Fitting a helical minibinder to a sheet of aromatic and polar side chains

A surface that mixes aromatic rings with acidic and amide groups poses a chemical problem: a binder must cover the rings without stranding the polar groups away from water. Such a surface is formed by the strands and loops of this target, a PEPxxWA-CTERM sorting domain-containing protein from an unclassified Sphingomonas. Every structure and outcome below reflects a computer prediction of the interface, and none is a laboratory result.

Target sequence: MKRIALLAAAATALVSATPASATTLFYAITGSNGFSAHFSLDDHTMPDVNFPTEFFIFDVAGVYSDGSSTASLALYDAADGGGMTLNTFNFTLANIAGPALYSGTLAQPTLLAFGPTAFYDYEVPTISYRVSAVAAAVPEPTTWAMLLAGFGMIGIAVRRRGSTPLTA

Starting binder, 81 residues: QLEEAIELIFEYVDNRSDIDYSMFFQVLKILAEILTKNGVPEEEQQEYILELYDRYKPKRKRRGGDGDRRDERRRFRFRRR

Predicted starting complex, target first:
Amino acid sequence: MKRIALLAAAATALVSATPASATTLFYAITGSNGFSAHFSLDDHTMPDVNFPTEFFIFDVAGVYSDGSSTASLALYDAADGGGMTLNTFNFTLANIAGPALYSGTLAQPTLLAFGPTAFYDYEVPTISYRVSAVAAAVPEPTTWAMLLAGFGMIGIAVRRRGSTPLTA
Amino acid sequence: QLEEAIELIFEYVDNRSDIDYSMFFQVLKILAEILTKNGVPEEEQQEYILELYDRYKPKRKRRGGDGDRRDERRRFRFRRR
Repeated sequence: MKRIALLAAAATALVSATPASATTLFYAITGSNGFSAHFSLDDHTMPDVNFPTEFFIFDVAGVYSDGSSTASLALYDAADGGGMTLNTFNFTLANIAGPALYSGTLAQPTLLAFGPTAFYDYEVPTISYRVSAVAAAVPEPTTWAMLLAGFGMIGIAVRRRGSTPLTA
Repeated sequence: QLEEAIELIFEYVDNRSDIDYSMFFQVLKILAEILTKNGVPEEEQQEYILELYDRYKPKRKRRGGDGDRRDERRRFRFRRR
């Protein structure tokens, strides 16, 4: 009956109302080895998979210095070196170690916002990184305007590849 | 079928001694995609994915756990930090 379906939809909407407050974080990464990456994630992004010491987010649209338009991310707890790896097909672009980039659990993490912070390479200690994750409400004037335009185009294209097409 | 696809993925990984982190990432992505396309509940997806991880995950550092070279292990321990 239509009224029963409406009540079920209302109950679903009630449960969903809380997660709608997620904040978009804009990541900027530069490495002393010439690596760079720019991408965005909601701070309550659910991992695609989670493990005892890290979680993965697949196919993150962004601008990566090797020319890739997507990368898969692993974020690690502090005890396992913290930071993240950024990976494309059969190649790790960067292995960034430092503080953990999230709080909460590996199954339901909250990604942390932070200003430019020094990190290091997990394997090669002489390689350094600067990493920031800035909430969308605090864009840098010129650079963010260009990134938003680039992310918008790349993100739409990558999201279509990683999600159900808009048309069949 | 779904079960056959899962078995092929696990067999593929089981037959390789040289899976590095990036290749493992690709295998995980393929597995998750197949499970999602076939409507597997997230809890059940996690069980398959965790099993693959527990059995075959390379370490975050360079692969060399079972193929450990003494000089590399000694150099790592020798540096001690």

Each round alters the parent sequence, meaning the best design so far. The starting binder has no reliably predicted position on the target.

Round 1 makes the swap E42Q, removing a negative charge from binder helix 3 at a residue with no assignable contacts. Under E42Q, predicted binding is essentially unaffected. The placement stays uncertain, and the parent is kept.

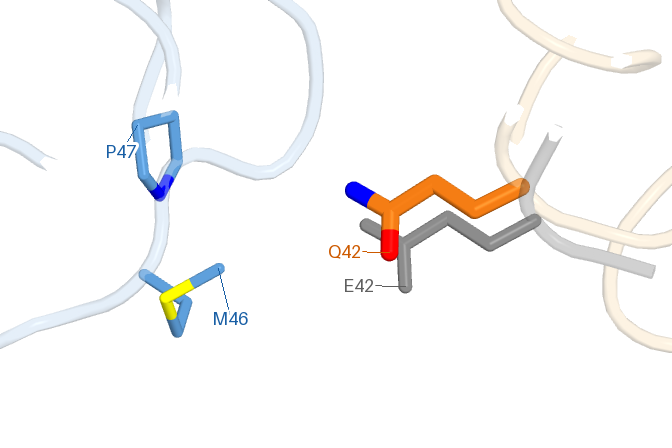
E42Q near target M46 and P47, with the old side chain gray, the new one orange and target residues blue. The close-ups each come from a single predicted structure, whose polar contacts are dashed; only those that persist from model to model count as bonds in the text.

Round 2 tries E42V, a small hydrophobic side chain at the same position. Next to the parent sequence, this variant is predicted to bind about equally well. Neither amide nor valine settles the placement, so E42 stays.

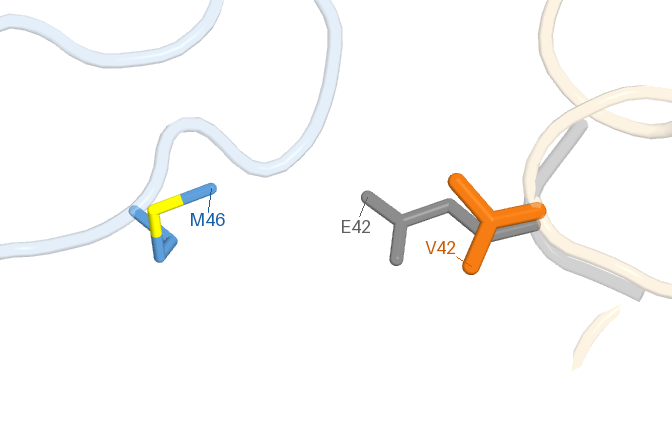
E42V beside target M46.

Round 3 pairs Q46V in helix 3 with K57R in a binder loop, where neither original residue has dependable contacts. The variant is predicted to be affinity-lowering and is dropped. With the complex still uncertain, contacts cannot explain the loss.

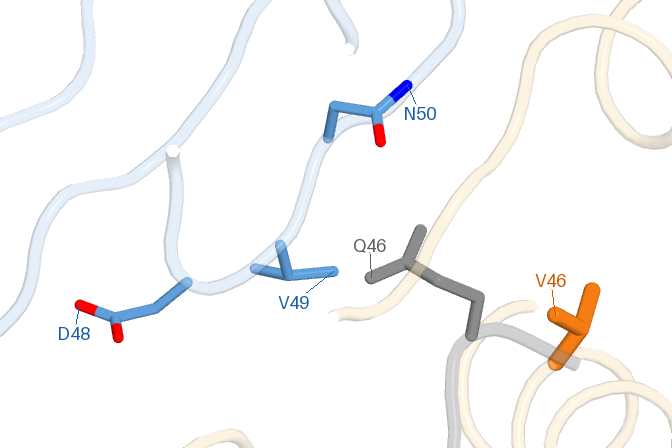
Q46V with target D48, V49 and N50.

Round 4 turns to helix 2 with S22Y and Q26N, again without established contacts to start from. Under these swaps, predicted binding is better, and both enter the parent sequence. The binder now takes a defined position: Y22 rests against target N90 and F91, while N26 lies against target F89 and hydrogen-bonds to its backbone. A larger nonpolar surface beside a short amide plausibly suits this aromatic stretch, although the two contributions cannot be separated.

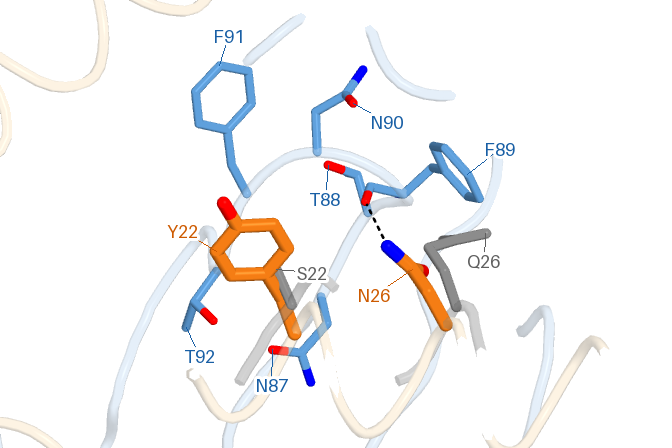
S22Y and Q26N with target residues N87 through T92.

Round 5 combines Y22L and A32Y in helix 2 with the loop swaps R73P and R74P. Y22 lies against target N90 and F91; the other three have no persistent contact. Next to the parent, the variant is predicted to bind far better, and all four swaps carry forward.

L22 retains target F91, and Y32 hydrogen-bonds to target D48 while lying against D48, V49 and F58. The prolines make no lasting contact. The binder shifts, so its F24 leaves target F56, its Y53 leaves target E54, and its E33 approaches the like-charged target D59. Tyrosine's ring and hydroxyl seem well matched to a hydrophobic patch with an acidic rim, but no single swap can claim the gain.

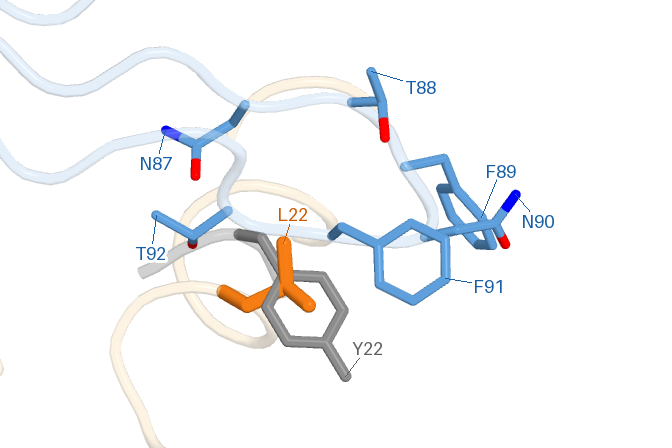
Y22L with target residues N87 through T92.

Round 6 makes I49Q in helix 3, where isoleucine touches target V49 and F51. The variant is predicted to be affinity-enhancing and becomes the parent. Glutamine touches the same residues, but the binder shifts again. Its Y21 gives up a hydrogen bond to target E54 and packing against Y76, and gains a bond to T85. Binder L22 reaches target N90, and binder K61 reaches target Y122. The benefit may come from this reseating, since the local contacts do not explain it.

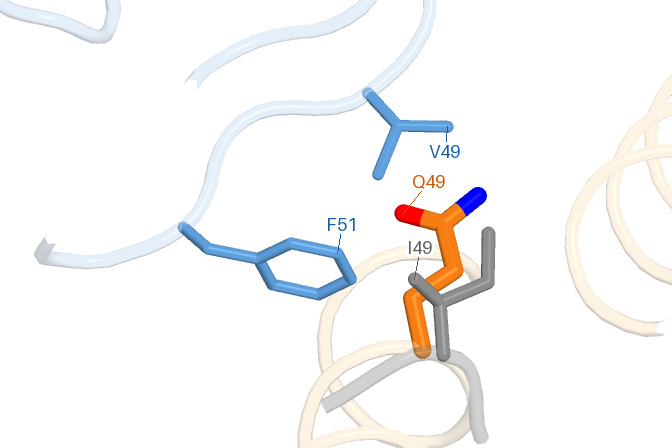
I49Q beside target V49 and F51.

Round 7 tests K29L in helix 2. The lysine lies against target F58 and forms a salt bridge with target D59. Under K29L, predicted binding is worse, so K29 stays. Leucine preserves the F58 contact but cannot pair with D59. Lysine probably suits this spot because its hydrocarbon stem serves the ring and its charged tip serves the acid.

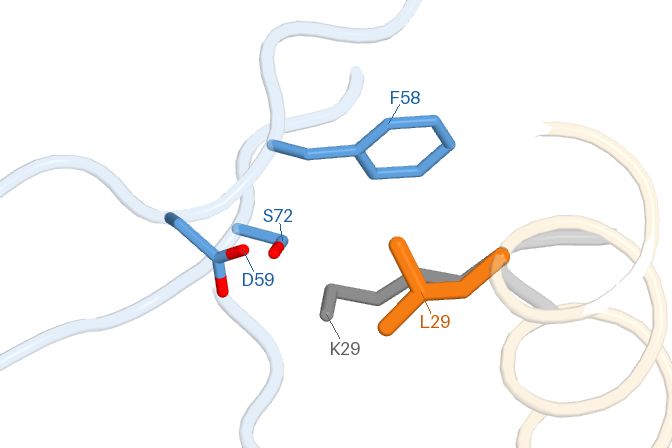
K29L with target F58, D59 and S72.

Round 8 combines K29P, Y32N, Q49Y and R62L. In the parent, K29 engages target F58 and D59, Y32 spans D48, V49 and F58, Q49 touches V49 and F51, and the loop residue R62 forms a salt bridge with E123. Next to the parent, the variant is predicted to bind far worse and is discarded.

Both salt bridges vanish, N32 keeps only target F58, and Y49 finds no new partner. Binder F25 and L28 also lose target F58 and V49, respectively. Proline, lacking a backbone NH, may distort helix 2, though the blame cannot be divided among the swaps.

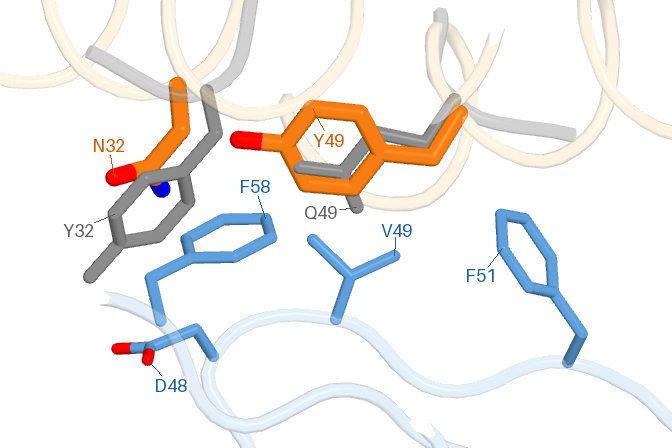
Y32N and Q49Y with target D48, V49, F51 and F58.

Round 9 makes Y21F in helix 2, removing a hydroxyl that hydrogen-bonds to target Y76 and T85. The variant is predicted to be affinity-preserving, and the parent stands. F21 instead settles against target F56 and N87, so new packing may offset the lost bonds.

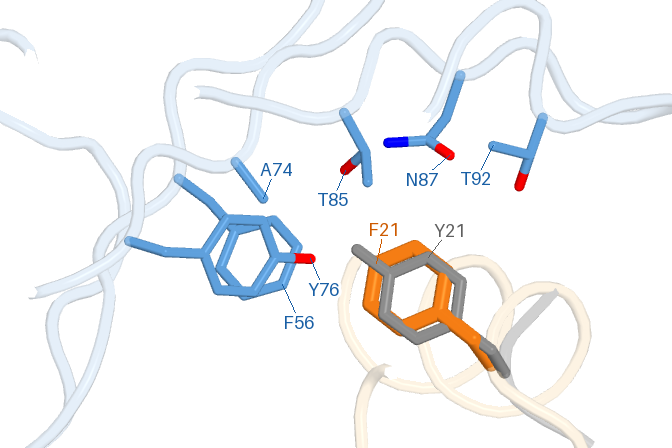
Y21F among target F56, A74, Y76, T85, N87 and T92.

Round 10 introduces L22R, L28Y, Y32H and Y53W. L22 touches target N90 and F91; L28 touches V49, F51, F56 and F58; Y32 spans D48, V49 and F58; and Y53, in helix 3, touches F51 and P52 and hydrogen-bonds to T53. Under these swaps, predicted binding is far worse, and the parent is retained. The model can no longer place the binder reliably. Adding charge and bulk to a fitted hydrophobic face is a plausible cause, but no individual swap is isolated.

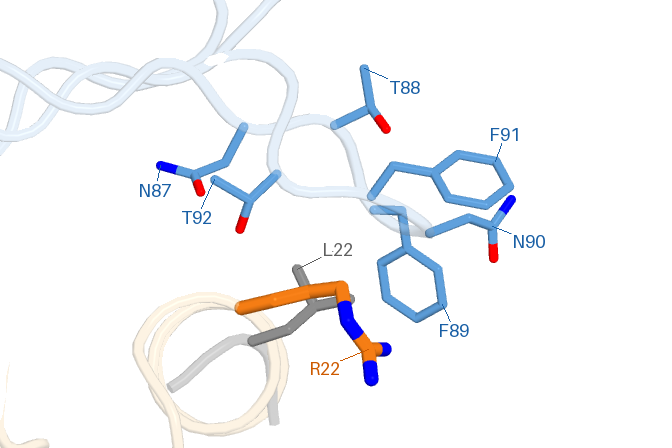
L22R with target residues N87 through T92.

Round 11 makes D71V and E72I, replacing loop acids that have no lasting target contact. Next to the parent, the variant is predicted to bind about equally well and is not adopted. The hydrophobic replacements find no steady partner either, suggesting that these positions lie outside the interface.

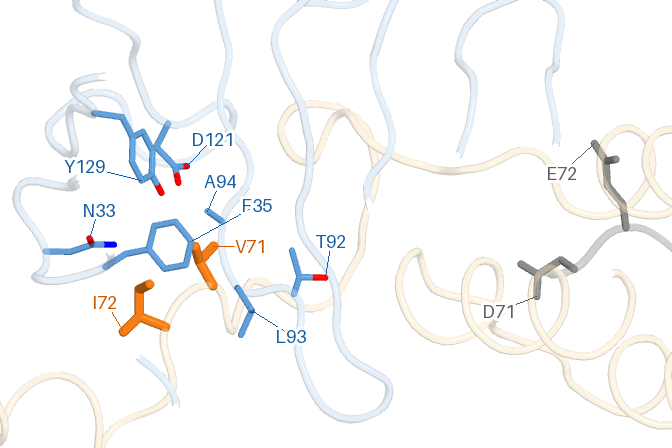
D71V and E72I, with the old binder overlaid on the new pose, and target residues including T92, L93, A94 and D121.

Round 12 pairs F25T with K29D in helix 2. F25 nestles among target F56, F58, S72 and N87, and K29 engages F58 and D59. The variant is predicted to be affinity-lowering and is set aside. T25 reaches only F56, while D29 still touches F58 but puts a negative charge beside D59. Lost packing and repulsion may both contribute, and the result agrees with round 7 in favoring lysine at 29.

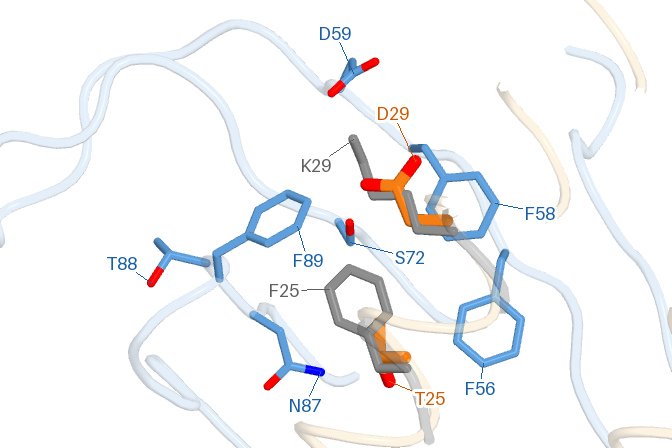
F25T and K29D with target F56, F58, D59, S72 and N87 through F89.

Round 13 combines Y53H with the loop swap R75G. Y53 touches target F51 and P52 and hydrogen-bonds to T53; R75 has no persistent partner. Under these swaps, predicted binding is about the same, and the parent continues. H53 keeps F51 and bonds to target E54 instead, G75 stays unengaged, and binder F24 loses target F51. A different polar ring can apparently do comparable work at 53.

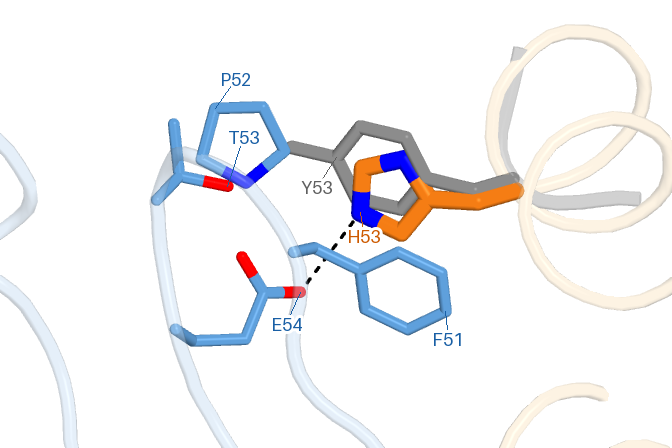
Y53H beside target F51, P52, T53 and E54.

Round 14 makes L22V and Y32K. L22 rests on target N90 and F91, and Y32 covers D48, V49 and F58 while hydrogen-bonding to D48. Next to the parent, the variant is predicted to bind far worse and is dropped. V22 keeps both partners and adds target F89, whereas K32 has only a hydrogen bond to the D48 backbone. Binder Y21 also loses its bond to target T85. Losing the tyrosine ring is the likelier cause, consistent with rounds 8 and 10, although position 32 is never changed alone.

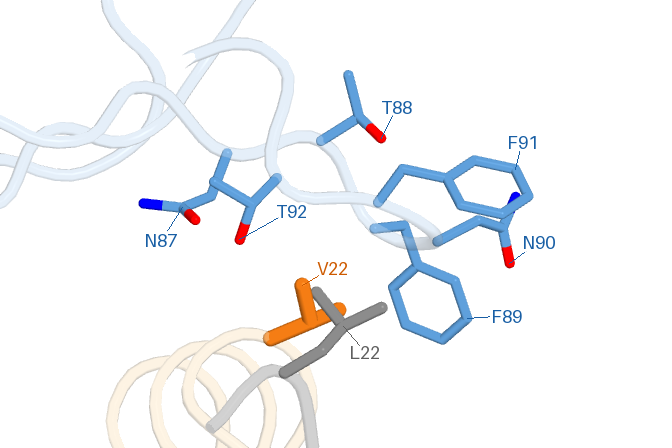
L22V with target residues N87 through T92.

Round 15 tests R62A. The arginine lies against target E123, holding it with a salt bridge and a backbone hydrogen bond. The variant is predicted to be affinity-preserving, so R62 remains. Alanine only grazes E123, and binder K61 loses target Y122. These loop contacts evidently add little, perhaps because flexibility and competing water offset their benefit.

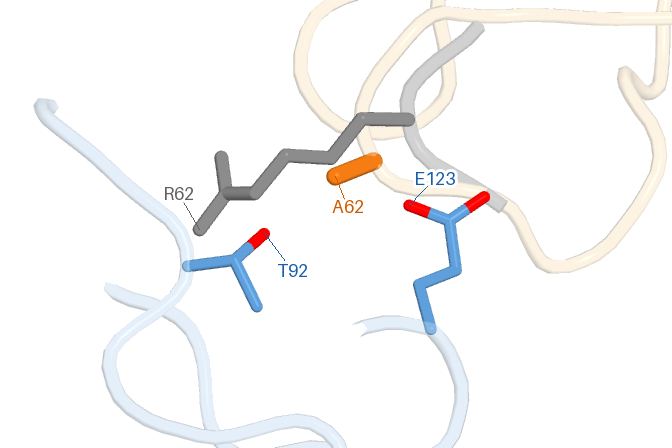
R62A with target T92 and E123.

The best design is the parent established in round 6, carrying S22L, Q26N, A32Y, I49Q, R73P and R74P. It is predicted to bind far better than the start, with a confidently modelled interface.

Final sequence: QLEEAIELIFEYVDNRSDIDYLMFFNVLKILYEILTKNGVPEEEQQEYQLELYDRYKPKRKRRGGDGDRRDEPPRFRFRRR

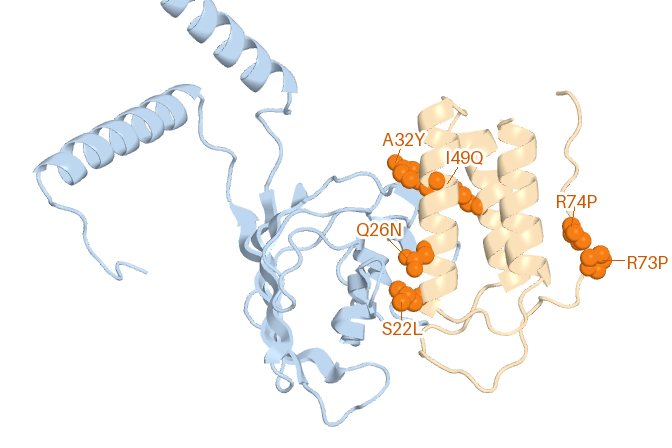
The final complex, with the target pale blue, the binder pale orange and side chains that differ from the start as orange spheres.

For this target, the predictions favor an interface carried mainly by helix 2. Binder F25 and L28 supply hydrophobic bulk over the target patch of V49, F51, F56 and F58, while leucine at 22 and a short amide at 26 meet target F89 to F91. At the acidic rim, the favored residues pair a nonpolar body with a polar tip: tyrosine at 32 for target D48 and lysine at 29 for target D59. Of these preferences, only the lysine is tested by a single swap.

Helix 3 adds support around target F51, with glutamine preferred to isoleucine at 49 and tyrosine or histidine acceptable at 53. Either tyrosine or phenylalanine serves at 21. Binder R60 reaches into a target region that includes Y76, N95 and Y122, but its importance is untested, and the R62 salt bridge appears dispensable. The predictions argue against removing or reversing the charge at 29, and they caution against giving up the large rings at 25 and 32, placing proline within helix 2, or crowding its hydrophobic face with charged or bulkier side chains.